The starting design is a 125-residue nanobody (VHH) directed at a NifB/NifX family molybdenum-iron cluster-binding protein from Cyanobacteriota. All structures and binding changes described here are computational predictions, not observations.

Target sequence: MKIAVPVASNEGLNALLGDSFGRSDYFAIIELENTSLEFIANPARQENSGAGIKAVQAVAEAGVEAIVVPRLGAKAIAALKDAGITAFECSGTHLERAIEAFRAGELSEFSPEGCGHKH

Starting nanobody sequence: QVQLQESGGGLVQAGGSLRLSCAASGGTISSYAMGWFRQAPGKEREFVAASYSSGRITYYADSVRGRFTISRDNAKNTVYLEMNSLKPEDTAVYYCAAKEPGRKGVVPPDVYDFWGQGTQVTVSS

This is the structural model for those sequences.
Amino acid sequence: MKIAVPVASNEGLNALLGDSFGRSDYFAIIELENTSLEFIANPARQENSGAGIKAVQAVAEAGVEAIVVPRLGAKAIAALKDAGITAFECSGTHLERAIEAFRAGELSEFSPEGCGHKH
Amino acid sequence: QVQLQESGGGLVQAGGSLRLSCAASGGTISSYAMGWFRQAPGKEREFVAASYSSGRITYYADSVRGRFTISRDNAKNTVYLEMNSLKPEDTAVYYCAAKEPGRKGVVPPDVYDFWGQGTQVTVSS
């Protein structure tokens, strides 16, 4: 299984998670079965509009099944669902900790409406 | 709002197989993470398996990995637990649970919002 994580740098497992899926400088691509780590430049980071959708295209082309990101809007969530990609919420940490949290089943999915789901 | 009902429990010999079903009503499970838990007499309820909403991302307790399979059919509003190579240690009441998005994780029982009444599984040696 491959996952993508937006990161602020390509410096390895100590890279900080980016603040935004569409505007982070890099995506970390992780193959969980062999623990391989690759960084790709985010082609969407310089877009004036549609950055979230372009970021979805980039991670979909990388063949990921999940993303681990701090925030998502409803349009990006819908686009990821159409691409067969599940989005998980994680913020305020380093890449290594985000990978560990994903492996341990510690993360929450985004609701279809975005942040927060009420009863 | 969502109500869960387990079925398929029973008595089986060690090495046998059993399939549990969990039917949901009063709401759809299509946006929910679903879990199976079990509780043996005198023990705390423990995590068995979980499926995130798509059914593609699943987690297993180490004690059941490779023997048990969680699956879901969102169109039938149903979750399954296929149990193979059963051991006497698997004897417990098995509970189905559903979790809304927003709470972190699928392993702790306290993040689950809705619970079934349980089904007994007994594995004889």

Residues are numbered sequentially along each chain, without an antibody scheme. The nanobody engages the target through CDR2 and CDR3. In CDR2, Tyr52 and Ile57 rest against target Phe88, Ser53 hydrogen-bonds to target Glu109, and Arg56 reaches target Gly84. Binder Tyr59 lies where the target helix bearing Phe102 to Ala104 gives way to a loop. In CDR3, Gly105 and Val106 form backbone hydrogen bonds with that loop, at target Gly105 to Leu107.

## Mutant 1: Arg56Val

With Arg56Val, predicted association is disfavored relative to the starting design. Arginine lies against target Gly84 and hydrogen-bonds to its backbone, which a valine side chain cannot do. The mutant has no reliable pose, so its contacts are unknown.

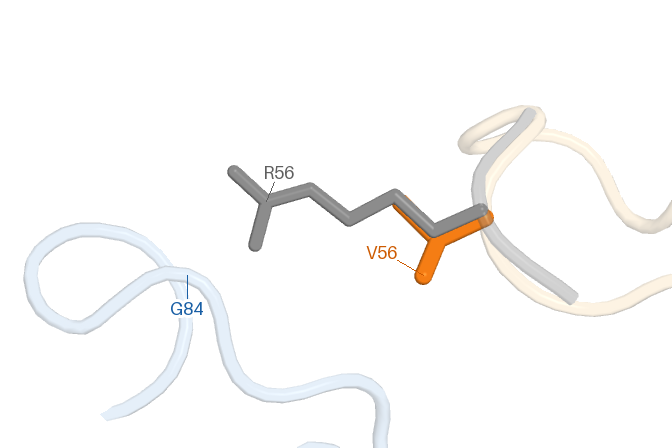
Arg56Val beside target Gly84, with the old side chain in gray, the new one in orange and the target in blue. Only one of the repeated predictions is pictured each time, with dashes for its possible hydrogen bonds; the description keeps to bonds found in a majority of the models.

## Mutant 2: Tyr52Phe

Carrying Tyr52Phe, the nanobody is predicted to bind much like the starting design, which remains the current lead. The ring still meets target Phe88 and Glu109, but hydrogen bonds to the backbone of target Gly105 and Leu107 disappear with the hydroxyl. They may be worth little, or a new salt bridge from binder Arg56 to target Glu65 may compensate.

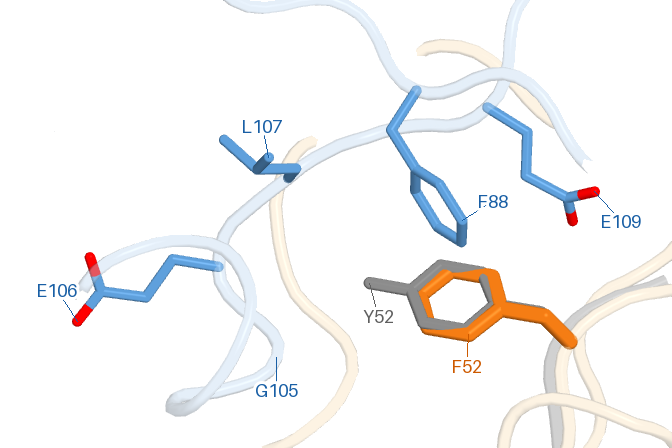
Tyr52Phe with target Phe88, Gly105, Leu107 and Glu109.

## Mutant 3: Arg56Gln

With Arg56Gln, modelled binding deteriorates. Glutamine loses the hydrogen bond to target Gly84 and only grazes that residue and target Met1 and Glu65. New backbone hydrogen bonds from binder Arg103 and Lys104 to target Ser108 apparently fail to compensate.

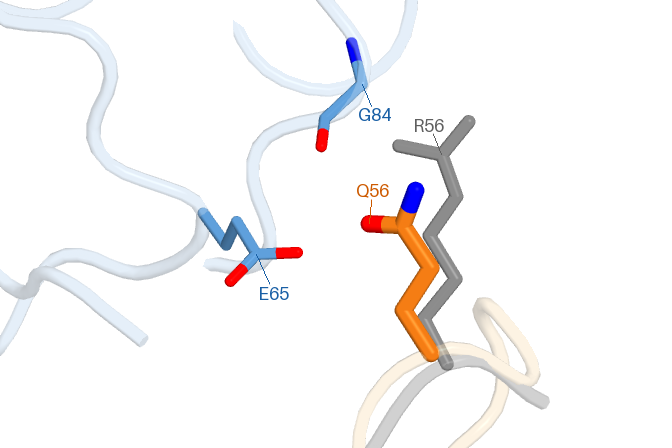
Arg56Gln with target Glu65 and Gly84.

## Mutant 4: Val106Lys

Against the current lead, Val106Lys is predicted to make a far poorer binder. Valine pairs its backbone with target Gly105, and a long, charged side chain may be hard to accommodate so near the loop. This is tentative, as the mutant cannot be placed with confidence.

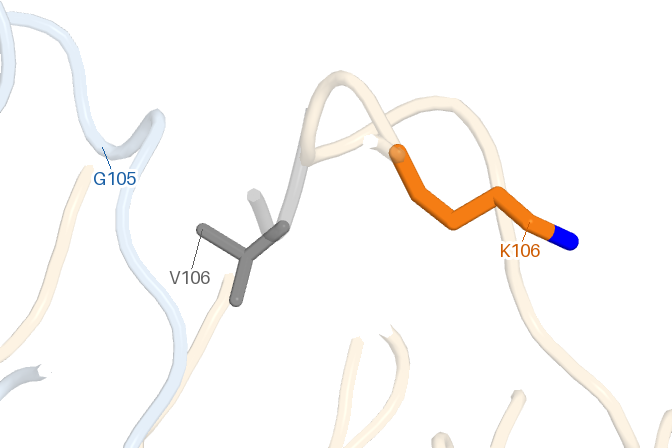
Val106Lys laid onto the earlier design's pose, beside target Gly105.

## Mutant 5: Arg56Ser

Arg56Ser is harmful to predicted binding. Serine gives up the contacts with target Gly84 and merely brushes target Met1. Together with the glutamine result, this suggests that polarity alone cannot replace arginine's reach and charge.

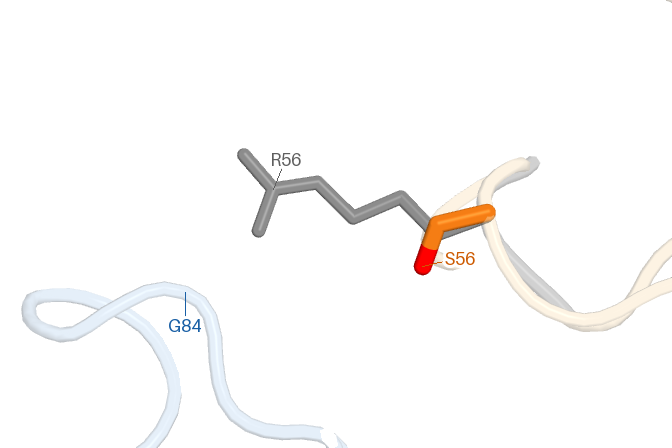
Arg56Ser with target Gly84.

## Mutant 6: Glu100Asp

With Glu100Asp, computed binding is likely better than that of the starting design, and this mutant becomes the current lead. The CDR3 glutamate has no steady target contact, and aspartate only skims target His117 and His119.

Neighboring binder Pro101, however, gains a backbone-to-backbone hydrogen bond with target Glu109. Meanwhile, binder Tyr52 loses its hydrogen bonds to the target loop, and binder Ile57 leaves target Phe102. The shorter side chain may act indirectly, letting CDR3 settle against the target backbone.

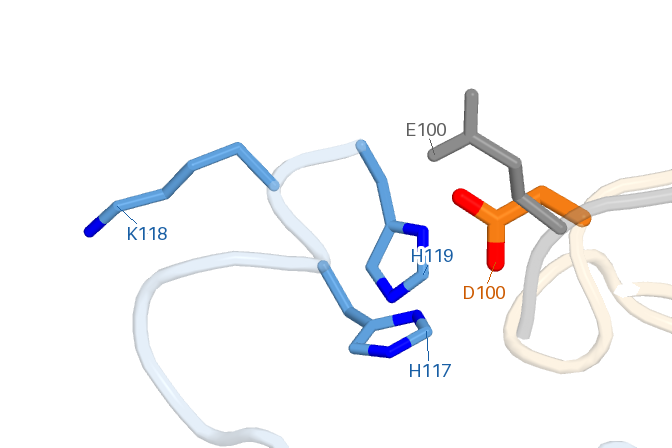
Glu100Asp with target His117, Lys118 and His119.

## Mutant 7: Ser53Tyr

When Ser53Tyr is added, predicted association is strongly disfavored relative to the current lead. Serine hydrogen-bonds to target Glu109 through both backbone and side chain. No dependable pose emerges for tyrosine, whose ring is plausibly too large for that arrangement.

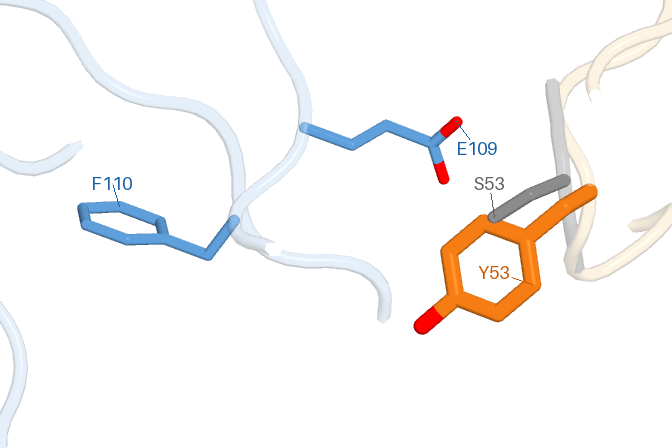
Ser53Tyr with target Glu109 and Phe110.

## Mutant 8: Ser53Asn

Carrying Ser53Asn, the nanobody is expected to bind far worse. The backbone hydrogen bond to target Glu109 survives, but the side-chain bond does not. Binder Val106 also stops packing against target Gly105, although binder Tyr59 gains contacts with target Arg103. Serine's short hydroxyl group seems to suit Glu109 better than a longer amide.

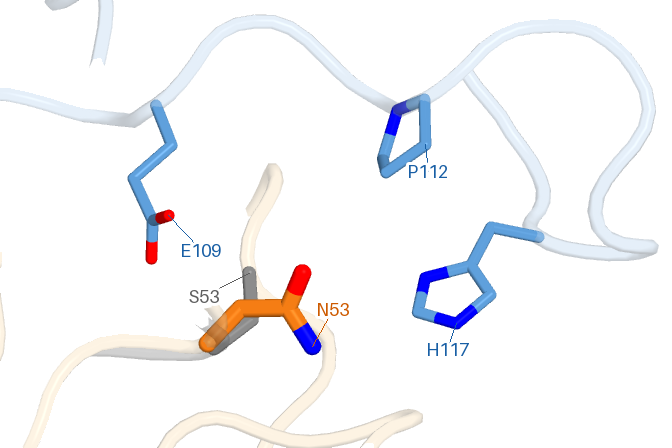
Ser53Asn with target Glu109, Pro112 and His117.

## Mutant 9: Arg103Leu

With Arg103Leu in CDR3, modelled binding deteriorates sharply. The arginine makes only glancing contact with target Ser108 and His119, and the mutant's placement is uncertain. The contacts do not explain so large a loss.

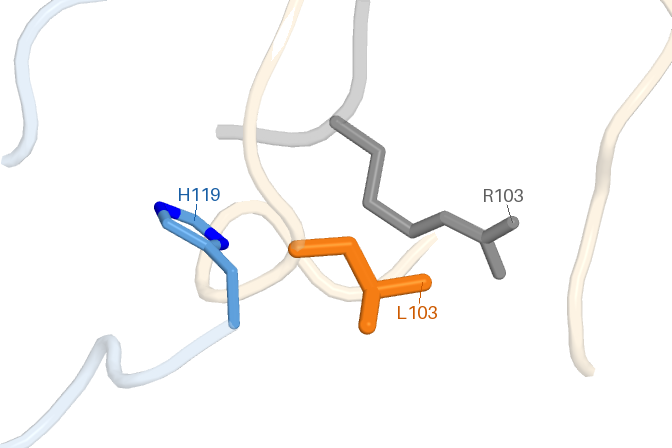
Arg103Leu laid onto the earlier design's pose, beside target His119.

## Mutant 10: Tyr52Val

Tyr52Val is predicted to make a better binder, and it joins Glu100Asp in the current lead. Valine preserves the packing against target Phe88 and Glu109, which is all that tyrosine provides once Asp100 is present.

Binder Ile57 shifts from target Thr86 to Met1, and binder Tyr59 regains its hydrogen bond to the backbone of target Phe102. A compact hydrophobic residue may let these neighbors seat better, whereas the earlier phenylalanine retains most of tyrosine's bulk.

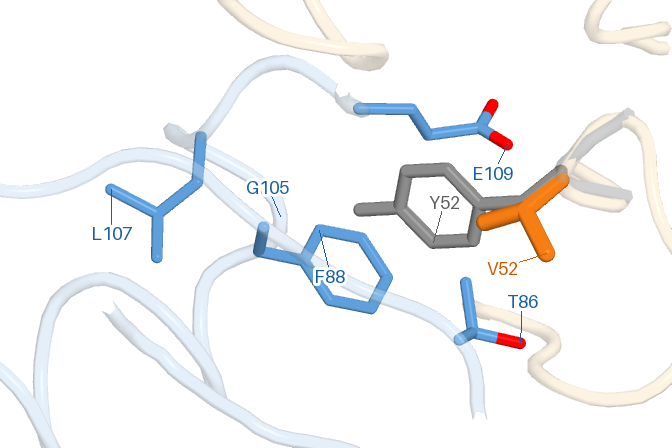
Tyr52Val with target Thr86, Phe88, Leu107 and Glu109.

## Mutant 11: Tyr59His

Tyr59His is very harmful to predicted binding. Histidine keeps the hydrogen bond to target Phe102 and the contact with target Gly105, but no longer rests on target Ala104. Although binder Ile57 gains contact with target Phe102, the smaller, more polar ring probably covers the helix end less well.

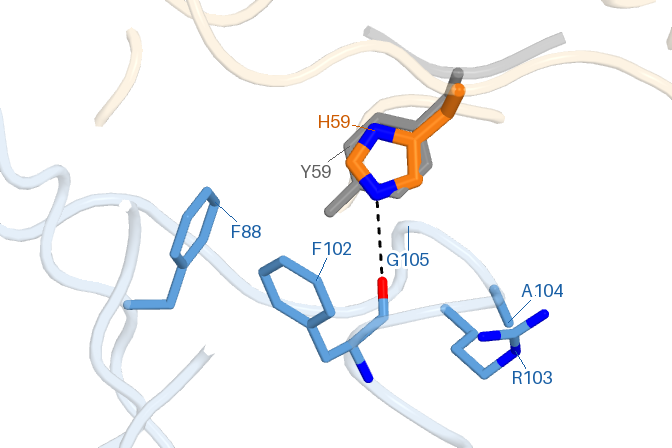
Tyr59His with target Phe88 and Phe102 to Gly105.

## Mutant 12: Tyr59Leu

With Tyr59Leu, computed binding is likely far worse than that of the current lead. Leucine lacks both the hydroxyl that bonds to target Phe102 and the flat ring that lies over target Ala104 and Gly105. Either loss could matter, but there is no trustworthy pose to inspect.

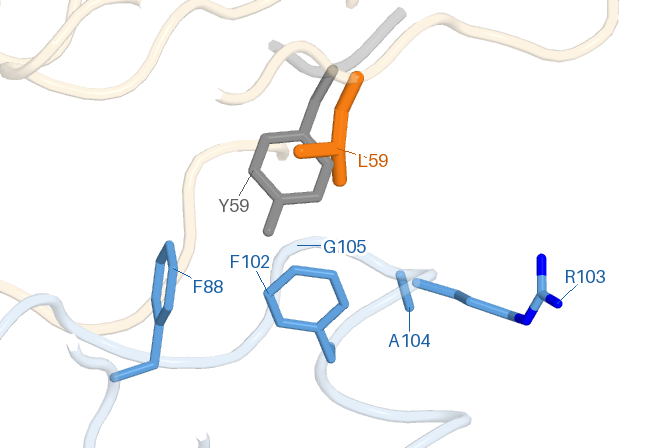
Tyr59Leu with target Phe88 and Phe102 to Gly105.

## Mutant 13: Pro101Gly

For the nanobody carrying Pro101Gly, predicted association is strongly disfavored. Proline sits against target Glu109 and hydrogen-bonds to its backbone, whereas glycine holds no lasting contact. Binder Gly105 loses its bond to target Leu107, while it and binder Arg103 gain bonds to target Ser108. Proline's rigidity may be what keeps CDR3 aligned with the target loop.

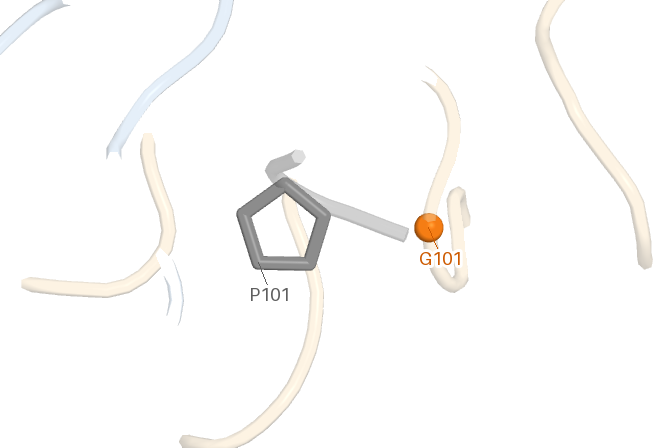
Pro101Gly, with the earlier binder laid onto the new pose.

## Mutant 14: Val106His

Carrying Val106His, the nanobody is predicted to bind worse. Histidine retains the backbone pairing with target Gly105 but exchanges valine's packing there for a side-chain hydrogen bond. The bond between binder Gly105 and target Leu107 is lost, suggesting that nonpolar packing supports the adjacent backbone pairing.

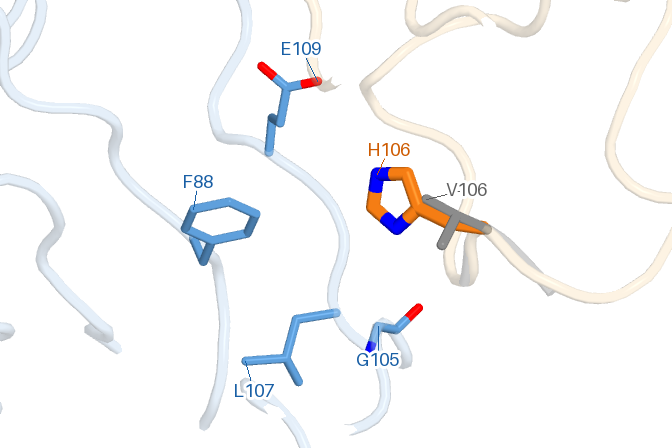
Val106His with target Phe88, Gly105, Leu107 and Glu109.

## Mutant 15: Val106Ala

With Val106Ala, modelled binding deteriorates. Alanine keeps the backbone bond to target Gly105 but appears too small to pack there. Binder Gly105 again loses its bond to target Leu107, and binder Tyr59 loses contact with target Ala104.

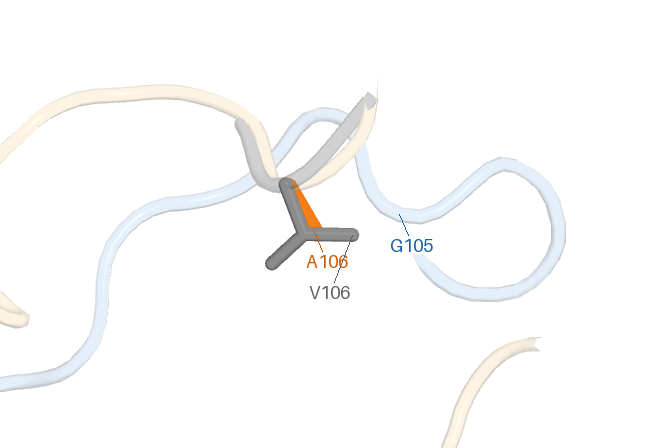
Val106Ala with target Gly105.

## Mutant 16: Tyr59Asn

Against the current lead, Tyr59Asn is predicted to make a much poorer binder. Tyrosine's hydrogen bond and packing give way to faint contacts with target Phe102 to Gly105, and binder Gly105 loses its bond to target Leu107. Asparagine is probably too short to engage the helix end.

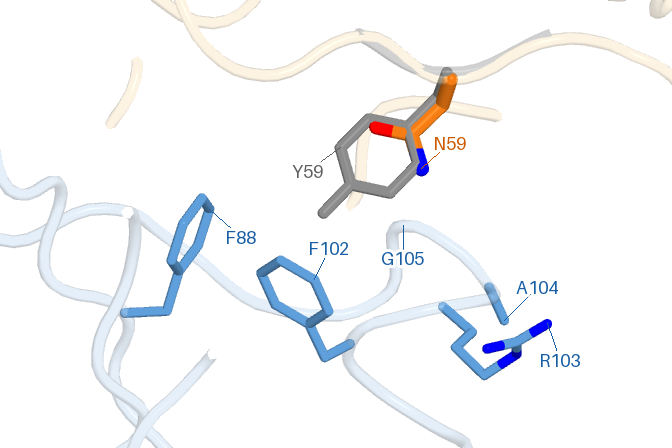
Tyr59Asn with target Phe88 and Phe102 to Gly105.

## Mutant 17: Tyr59Phe

Tyr59Phe is highly detrimental to predicted binding. The ring now lies against target Phe88, Phe102 and Gly105, without the hydrogen bond to Phe102 or the contact with Ala104. Binder Ile57 moves from target Met1 to Glu65 and Thr86. Since histidine keeps the bond and also fares badly, the site seems to need tyrosine's ring and hydroxyl together.

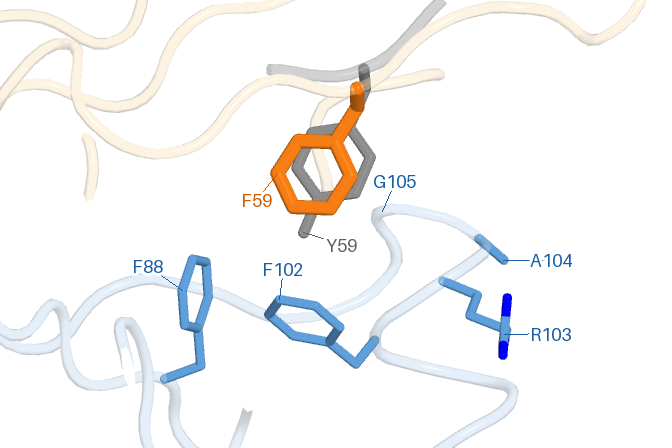
Tyr59Phe with target Phe88 and Phe102 to Gly105.

## Mutant 18: Arg56Lys

With Arg56Lys, computed binding is likely about equal to that of the current lead, and the replacement is not carried forward. Arginine here rests against target Gly84, whereas lysine hydrogen-bonds to its backbone. Their shared length and positive charge may explain why lysine is tolerated where valine, glutamine and serine are not.

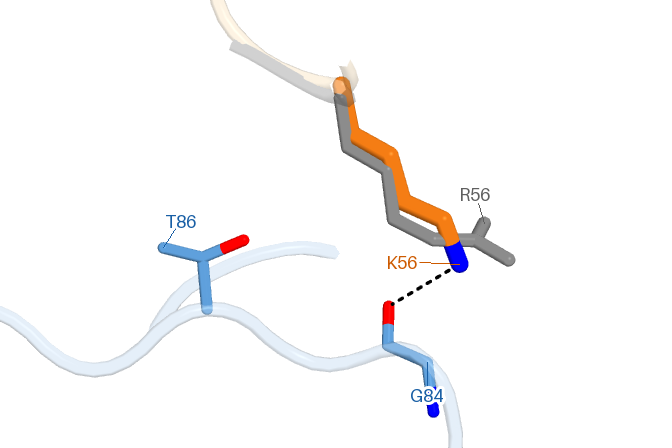
Arg56Lys with target Gly84 and Thr86.

## Final design and target preferences

The best design carries Tyr52Val and Glu100Asp. Its modelled interface is confident, and it is predicted to bind far better than the starting design.

Final nanobody sequence: QVQLQESGGGLVQAGGSLRLSCAASGGTISSYAMGWFRQAPGKEREFVAASVSSGRITYYADSVRGRFTISRDNAKNTVYLEMNSLKPEDTAVYYCAAKDPGRKGVVPPDVYDFWGQGTQVTVSS

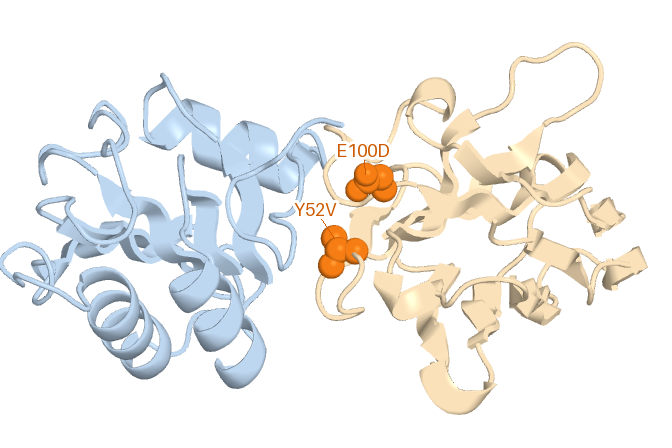
The final complex, with the target in pale blue, the binder in pale orange and the replaced side chains as orange spheres.

In CDR2, the predictions favor tyrosine at binder position 59, bonding to the backbone of target Phe102 while covering Ala104 and Gly105, and serine at 53, bonding to target Glu109. They favor a compact hydrophobic residue at 52, which shares target Phe88 with binder Ile57, and a long, positively charged residue at 56.

In CDR3, they favor backbone pairing with the target loop through binder Pro101, Gly105 and Val106, apparently supported by proline's rigidity and valine's moderate nonpolar bulk. Aspartate is preferred to glutamate at 100, despite having little direct contact.

The predictions argue against replacing binder Tyr59, enlarging Ser53, or placing shorter neutral residues at 56. They also disfavor glycine at 101, leucine at 103, and a smaller, polar or charged side chain at 106.